# Changes to a minibinder against a Ligilactobacillus minor capsid protein

The target was the minor capsid protein from Ligilactobacillus, or possibly one domain of it.

Target sequence: MMPLVSRKLCKQSISLLKESAKKDRFGKSVTTTTGTEIKNVLVQEQTIYSGTNDNRQVTANAVAFLFDKISSPMPQLDRHSVGKKIEYHGQQWTITNLVTNYYPTNPNKVFSYEIEVL

Starting binder: SEEENDPSKRELIELLRESLREYKKEGGENDEELRAFRAMAKRSGSRHKDIPLAQAMAEAVRS

The two are predicted to dock like this:
Amino acid sequence: MMPLVSRKLCKQSISLLKESAKKDRFGKSVTTTTGTEIKNVLVQEQTIYSGTNDNRQVTANAVAFLFDKISSPMPQLDRHSVGKKIEYHGQQWTITNLVTNYYPTNPNKVFSYEIEVL
Amino acid sequence: SEEENDPSKRELIELLRESLREYKKEGGENDEELRAFRAMAKRSGSRHKDIPLAQAMAEAVRS
């Protein structure tokens, strides 16, 4: 059965970045970054504000939408993903918020992620 | 008169409506994926009201 969300909507890719710190032979910290490419993603670049009219702050400049059955591989994300980075169009973006949408019939099965980044 | 269009938003609405129509032909109104999409559309319409996809999802489910 075809997925409800068409692949025609999700033509972009992002990479989820993972940073690891380890020490070299002299005890100096060295940071290593690896990426996992996720294909069939929809990214919408839009400035998102939060707060009151007088004290509004930018909370995101893009949202990446990942859908079950379309985005591949589908990652496991949670609140600890906030603060980690993605790569999109050759630039690094920091995850500022994560919305997880579940299937109503199975609250442990992810239907979609909305990854807000700056 | 000129109509102010966002080509990205309009294309998203059309694609979503087409996908919903085709999906409903094979499933039913109580299908779990359709219910999940409608719930997402409602939540995203409230949270991301300025994002074209959120607007398009809200519009597409009104049919």

All structures and binding effects described here come from prediction rather than measurement.

1. The change p.Glu32Asp, in the binder's second helix, was predicted to be neutral. Glu32 lay against target Tyr103 and Thr105 and hydrogen-bonded to the latter. The shorter acid kept these contacts, adding Pro104 and a bond to the Thr105 backbone without apparent benefit. The starting design remained the best so far.

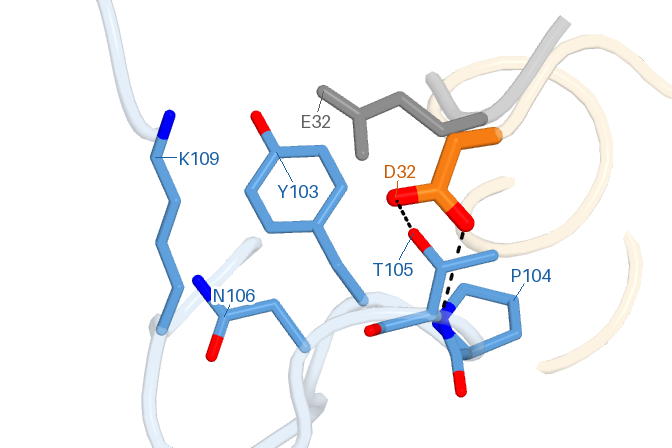
The change p.Glu32Asp beside target Tyr103, Pro104 and Thr105, with the old side chain gray, the new one orange and target residues blue. Each close-up shows one of several predicted models, with close polar atoms joined by dashes; the text follows the consensus of the predictions, so the two can differ.

2. In the third helix, p.Leu53Phe was predicted to be strongly beneficial and became the best design so far. Leucine had rested on target Leu42, Gln44 and Phe65. Phenylalanine gave up the packing against Gln44, kept its backbone hydrogen bond to that residue, and reached Phe67 as well as Leu42 and Phe65. The ring probably filled this hydrophobic patch more completely.

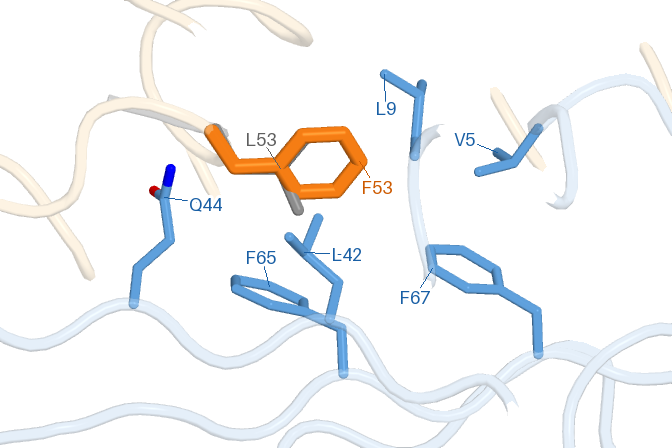
The change p.Leu53Phe with target Leu42, Gln44, Phe65 and Phe67.

3. Reversing a charge in the second helix with p.Arg47Glu was predicted to be deleterious, and the change was dropped. Arginine had formed a salt bridge with target Glu116, whereas glutamate only grazed Val99. Losing the ion pair and placing one acid near another were the likely costs.

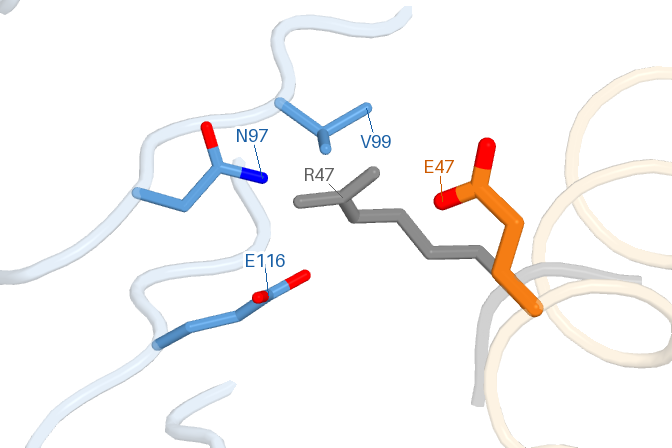
The change p.Arg47Glu near target Val99 and Glu116.

4. The third-helix variant p.Ala54Val was predicted to be harmful and was set aside. Valine made fuller contact with target Phe65, which alanine had only brushed, but binder Tyr23 lost target Met2 and binder Asp50 lost target Gln46. The branched side chain may have nudged the binder out of position.

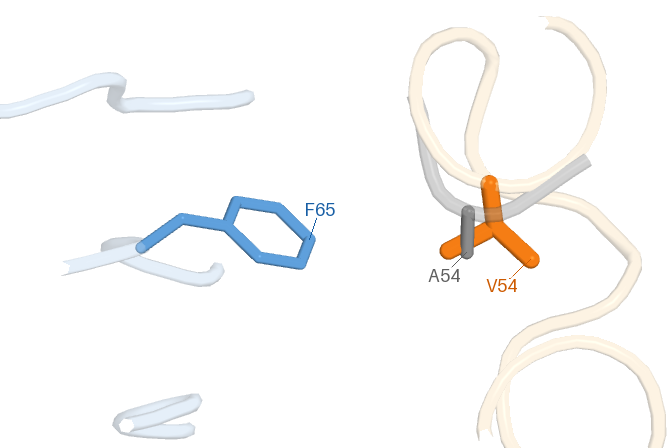
The change p.Ala54Val beside target Phe65.

5. Placing proline within the second helix, p.Ala36Pro, was predicted to be severely damaging. Alanine had sat against target Tyr103 and Phe111, but the variant could not be placed reliably on the target. Proline lacks the amide hydrogen that a helix needs and probably distorted this one.

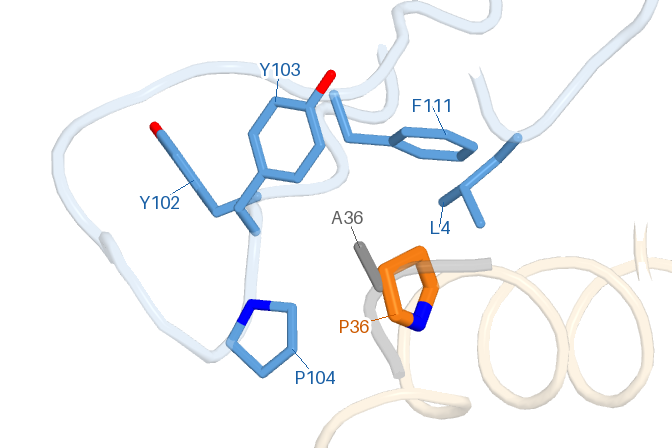
The change p.Ala36Pro near target Tyr103, Pro104 and Phe111.

6. In the first helix, p.Tyr23Leu was predicted to be deleterious. Tyrosine had lain along the target's N-terminus from Met1 to Leu4, hydrogen-bonding to the backbone of Met2 and Leu4. Leucine retained only the packing against Leu4. This extended segment seemed to suit a broad ring with a polar tip, and Tyr23 stayed.

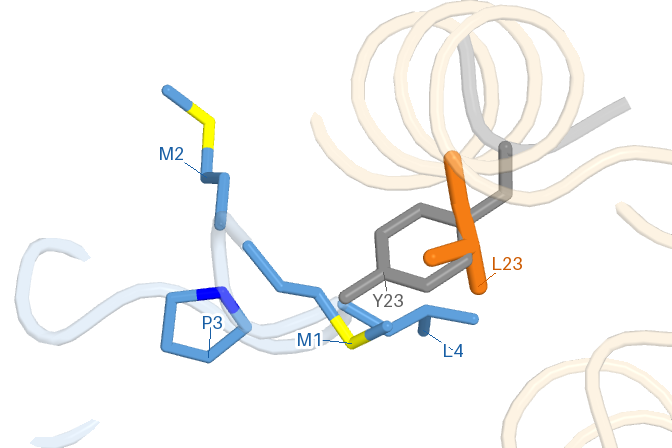
The change p.Tyr23Leu along target Met1, Met2, Pro3 and Leu4.

7. The variant p.Phe53Asp was predicted to be very harmful relative to the best design so far. Aspartate touched only target Gln44, losing the backbone hydrogen bond and the ring's contacts with Leu42, Phe65 and Phe67. A short, charged side chain presumably left the greasy patch poorly covered.

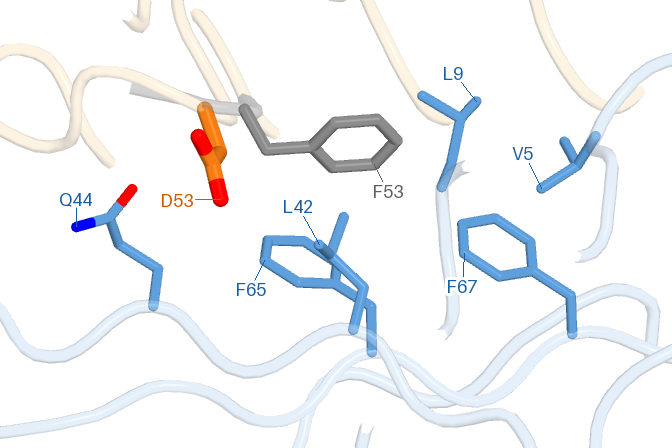
The change p.Phe53Asp with target Leu42, Gln44, Phe65 and Phe67.

8. At the start of the third helix, p.Pro52Ala was predicted to be tolerated, with no gain to carry forward. Proline had leaned on target Gln44, and alanine instead bonded to it through the binder's backbone, as its free amide would allow. The proline ring appeared dispensable.

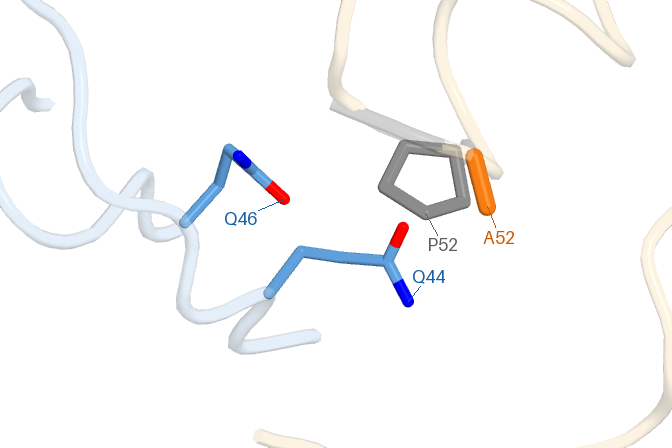
The change p.Pro52Ala near target Gln44 and Gln46.

9. An aromatic replacement, p.Arg47Phe, was predicted to be damaging. The salt bridge to target Glu116 disappeared, and the ring found no lasting partner. Since an acid and an uncharged ring both fared worse than arginine, its positive charge probably mattered.

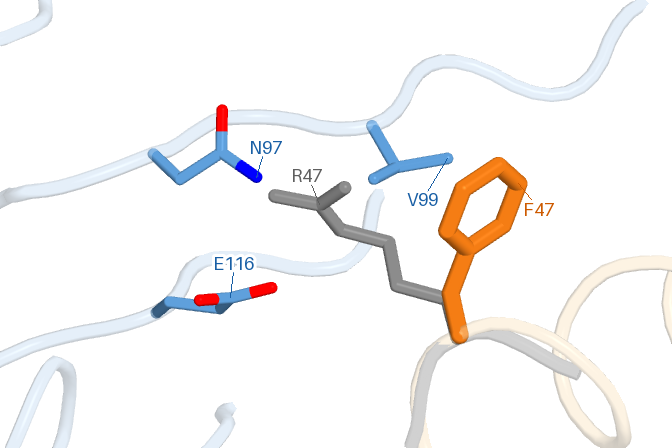
The change p.Arg47Phe near target Val99 and Glu116.

10. In the loop before the third helix, p.Ile51Ala was predicted to be highly deleterious. Isoleucine had covered target Gln44, Val63 and Phe65. Alanine lost all of these, and new backbone hydrogen bonds from binder residues 50 and 51 to target Gln46 did not compensate. The site apparently needed nonpolar bulk.

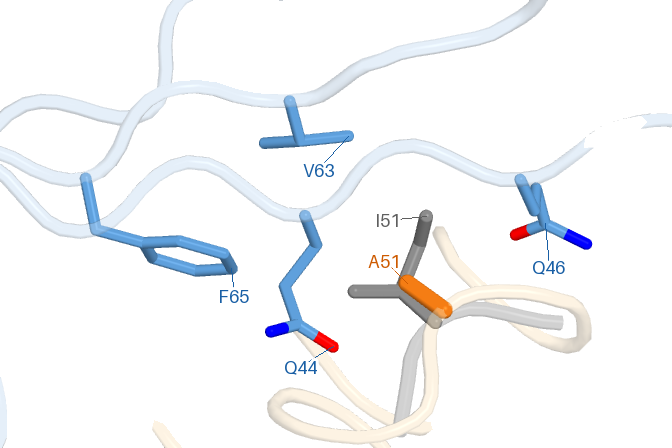
The change p.Ile51Ala with target Gln44, Gln46, Val63 and Phe65.

11. The second-helix change p.Ser44Gly was predicted to be harmful. It removed the serine's hydrogen bond to target Glu114, and binder Ser19, Tyr23 and Arg43 also lost bonds to the target backbone. The missing hydroxyl was a likely cause, perhaps compounded by glycine loosening the helix.

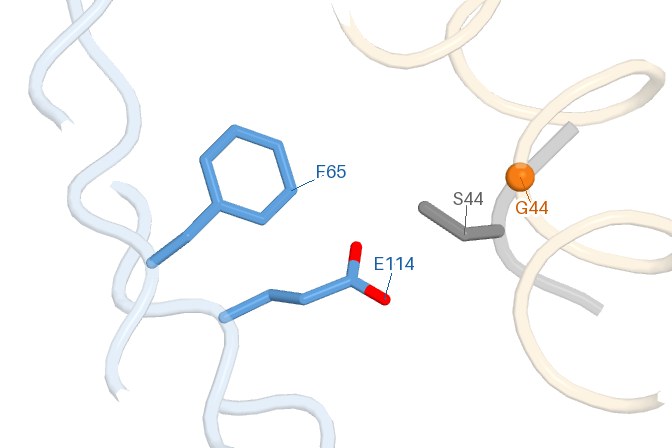
The change p.Ser44Gly near target Phe65 and Glu114.

12. Enlarging the ring with p.Phe53Trp was predicted to be severely damaging. Tryptophan kept the phenylalanine's contacts and added packing against target Leu9 and Gln44, but binder Ser19 and Tyr23 lost hydrogen bonds to the backbone of target Leu4 and Met2, respectively. The indole may have been too large to fit without shifting the first helix. Phenylalanine remained the best residue tried here.

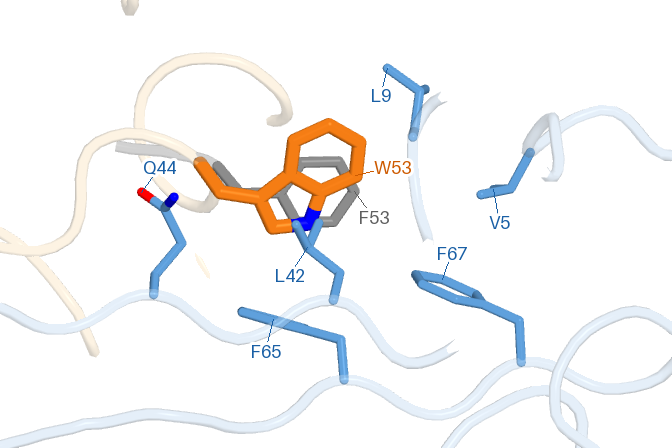
The change p.Phe53Trp with target Leu9, Leu42, Gln44, Phe65 and Phe67.

13. In the second helix, p.Phe37His was predicted to be strongly deleterious. Histidine preserved the contacts with target Leu4, Val5 and Phe111 and even added Phe67. All these partners are nonpolar, so the penalty plausibly came from burying a polar ring among them.

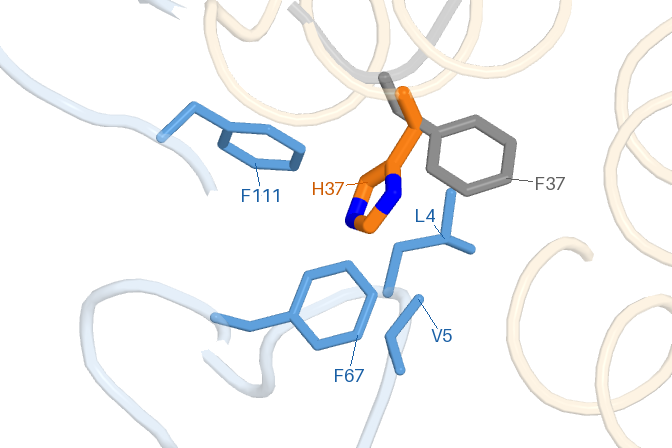
The change p.Phe37His among target Leu4, Val5, Phe67 and Phe111.

14. Tried again, now alongside Phe53, p.Glu32Asp was predicted to be harmless but brought no improvement. Glutamate touched target Tyr103 and hydrogen-bonded to Thr105. Aspartate added packing against Pro104 and Thr105 and a bond to the Thr105 backbone, yet either acid seemed adequate for this loop. Glu32 stayed.

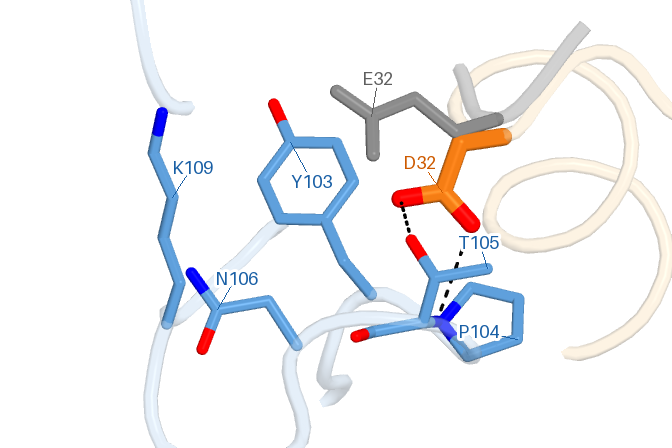
The change p.Glu32Asp beside target Tyr103, Pro104 and Thr105.

15. The loop variant p.Ile51Tyr was predicted to be harmful. Tyrosine kept target Gln44 and Val63 and extended to Gln46, Ile48 and Ala62, but left Phe65. Alanine had also lost Phe65, suggesting that isoleucine's fit against that ring mattered more than a wider reach.

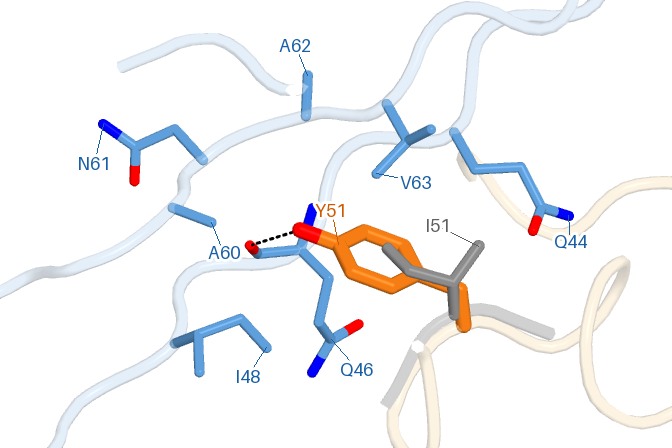
The change p.Ile51Tyr with target Gln44, Gln46, Ile48, Ala62 and Val63.

16. The change p.Pro52Lys was predicted to be advantageous and joined Phe53 in the best design so far. Lysine only skimmed target Gln44, where proline had rested. Elsewhere, binder Ser19 gained packing against target Leu4, while binder Tyr23 lost packing against Met2 and binder Leu34 against Leu4. The same shifts accompanied the neutral alanine variant, so the contacts did not explain the gain.

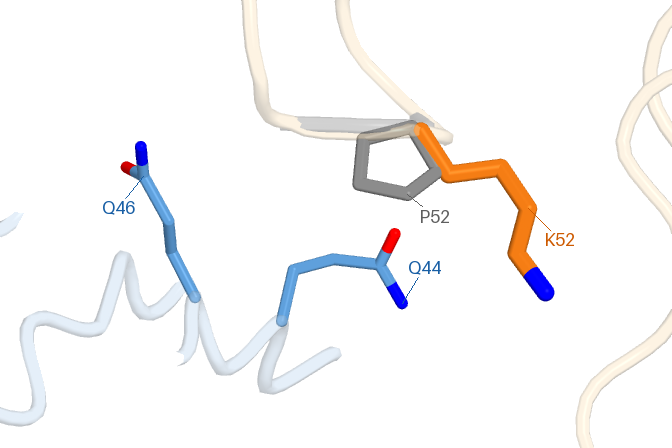
The change p.Pro52Lys near target Gln44 and Gln46.

17. Against this updated design, p.Ser44Lys was predicted to be very damaging. Although lysine could in principle pair with target Glu114, it lost the serine's hydrogen bond and made no persistent contact, while binder Ser19 let go of target Leu4. Taken with glycine, this suggested a position suited to a small hydrogen-bond donor.

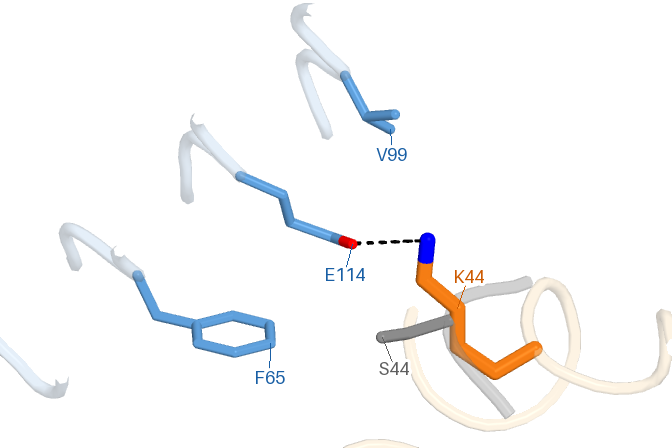
The change p.Ser44Lys near target Phe65, Val99 and Glu114.

18. With Lys52 and Phe53 both present, p.Glu32Asp was once more predicted to be neutral. Aspartate kept the contact with target Tyr103 and the hydrogen bond to Thr105, and again added packing and a backbone bond at Thr105. The extra contacts seemed to matter little, and glutamate was retained.

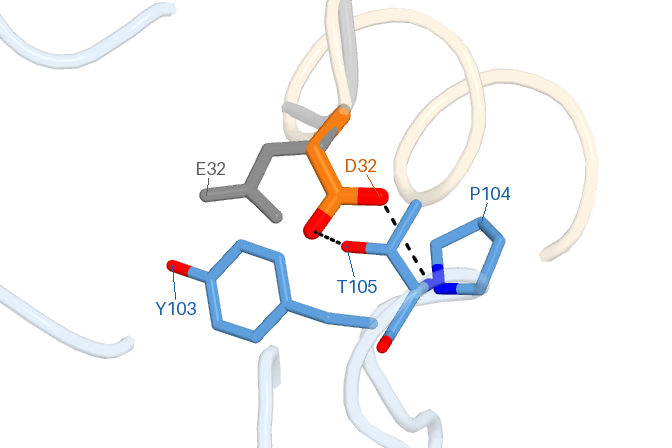
The change p.Glu32Asp beside target Tyr103, Pro104 and Thr105.

19. At the end of the first helix, p.Gly27Tyr was predicted to be tolerated without benefit and was not kept. Glycine had no stable target partner. Tyrosine reached target Met1, but binder Tyr23 lost that residue and its bond to the Met2 backbone, so the new ring may merely have traded one contact for another.

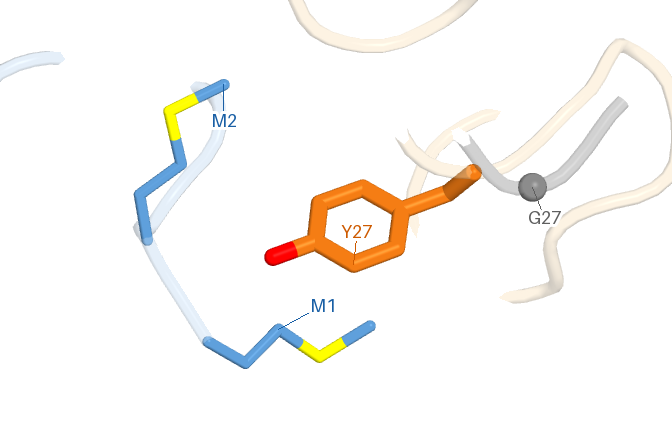
The change p.Gly27Tyr near target Met1 and Met2.

The best design overall was variant 16, p.Pro52Lys + p.Leu53Phe. It was predicted to be a large improvement on the start, and its interface was modelled with confidence.

Final binder: SEEENDPSKRELIELLRESLREYKKEGGENDEELRAFRAMAKRSGSRHKDIKFAQAMAEAVRS

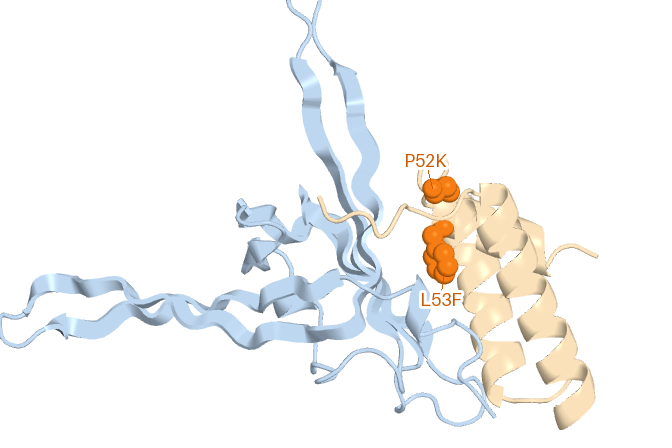
The final complex, with the target pale blue, the binder pale orange and the side chains from p.Pro52Lys + p.Leu53Phe as orange spheres.

For this target, the predictions favored well-fitted nonpolar side chains at the heart of the interface. These were binder Phe53 over target Leu42, Phe65 and Phe67, binder Ile51 over target Val63 and Phe65, and binder Phe37 against target Leu4, Val5 and Phe111. Small residues suited binder positions 36 and 54. Binder Met40 also spanned target Phe65, Phe67 and Phe111, although it was never varied.

Around this core, they favored binder Tyr23 along the target's N-terminus, a small donor at binder position 44 for target Glu114, and a positive charge at binder position 47 for target Glu116. Lysine was preferred at binder position 52 for reasons that remained unclear, while positions 27 and 32 accepted the alternatives tried.

The predictions argued against proline within the second helix, polar residues on the hydrophobic patches, loss of the partners for the target's glutamates, and either too little or too much bulk at binder positions 51 and 53. Reaching more target residues was not, by itself, a sign of better predicted binding.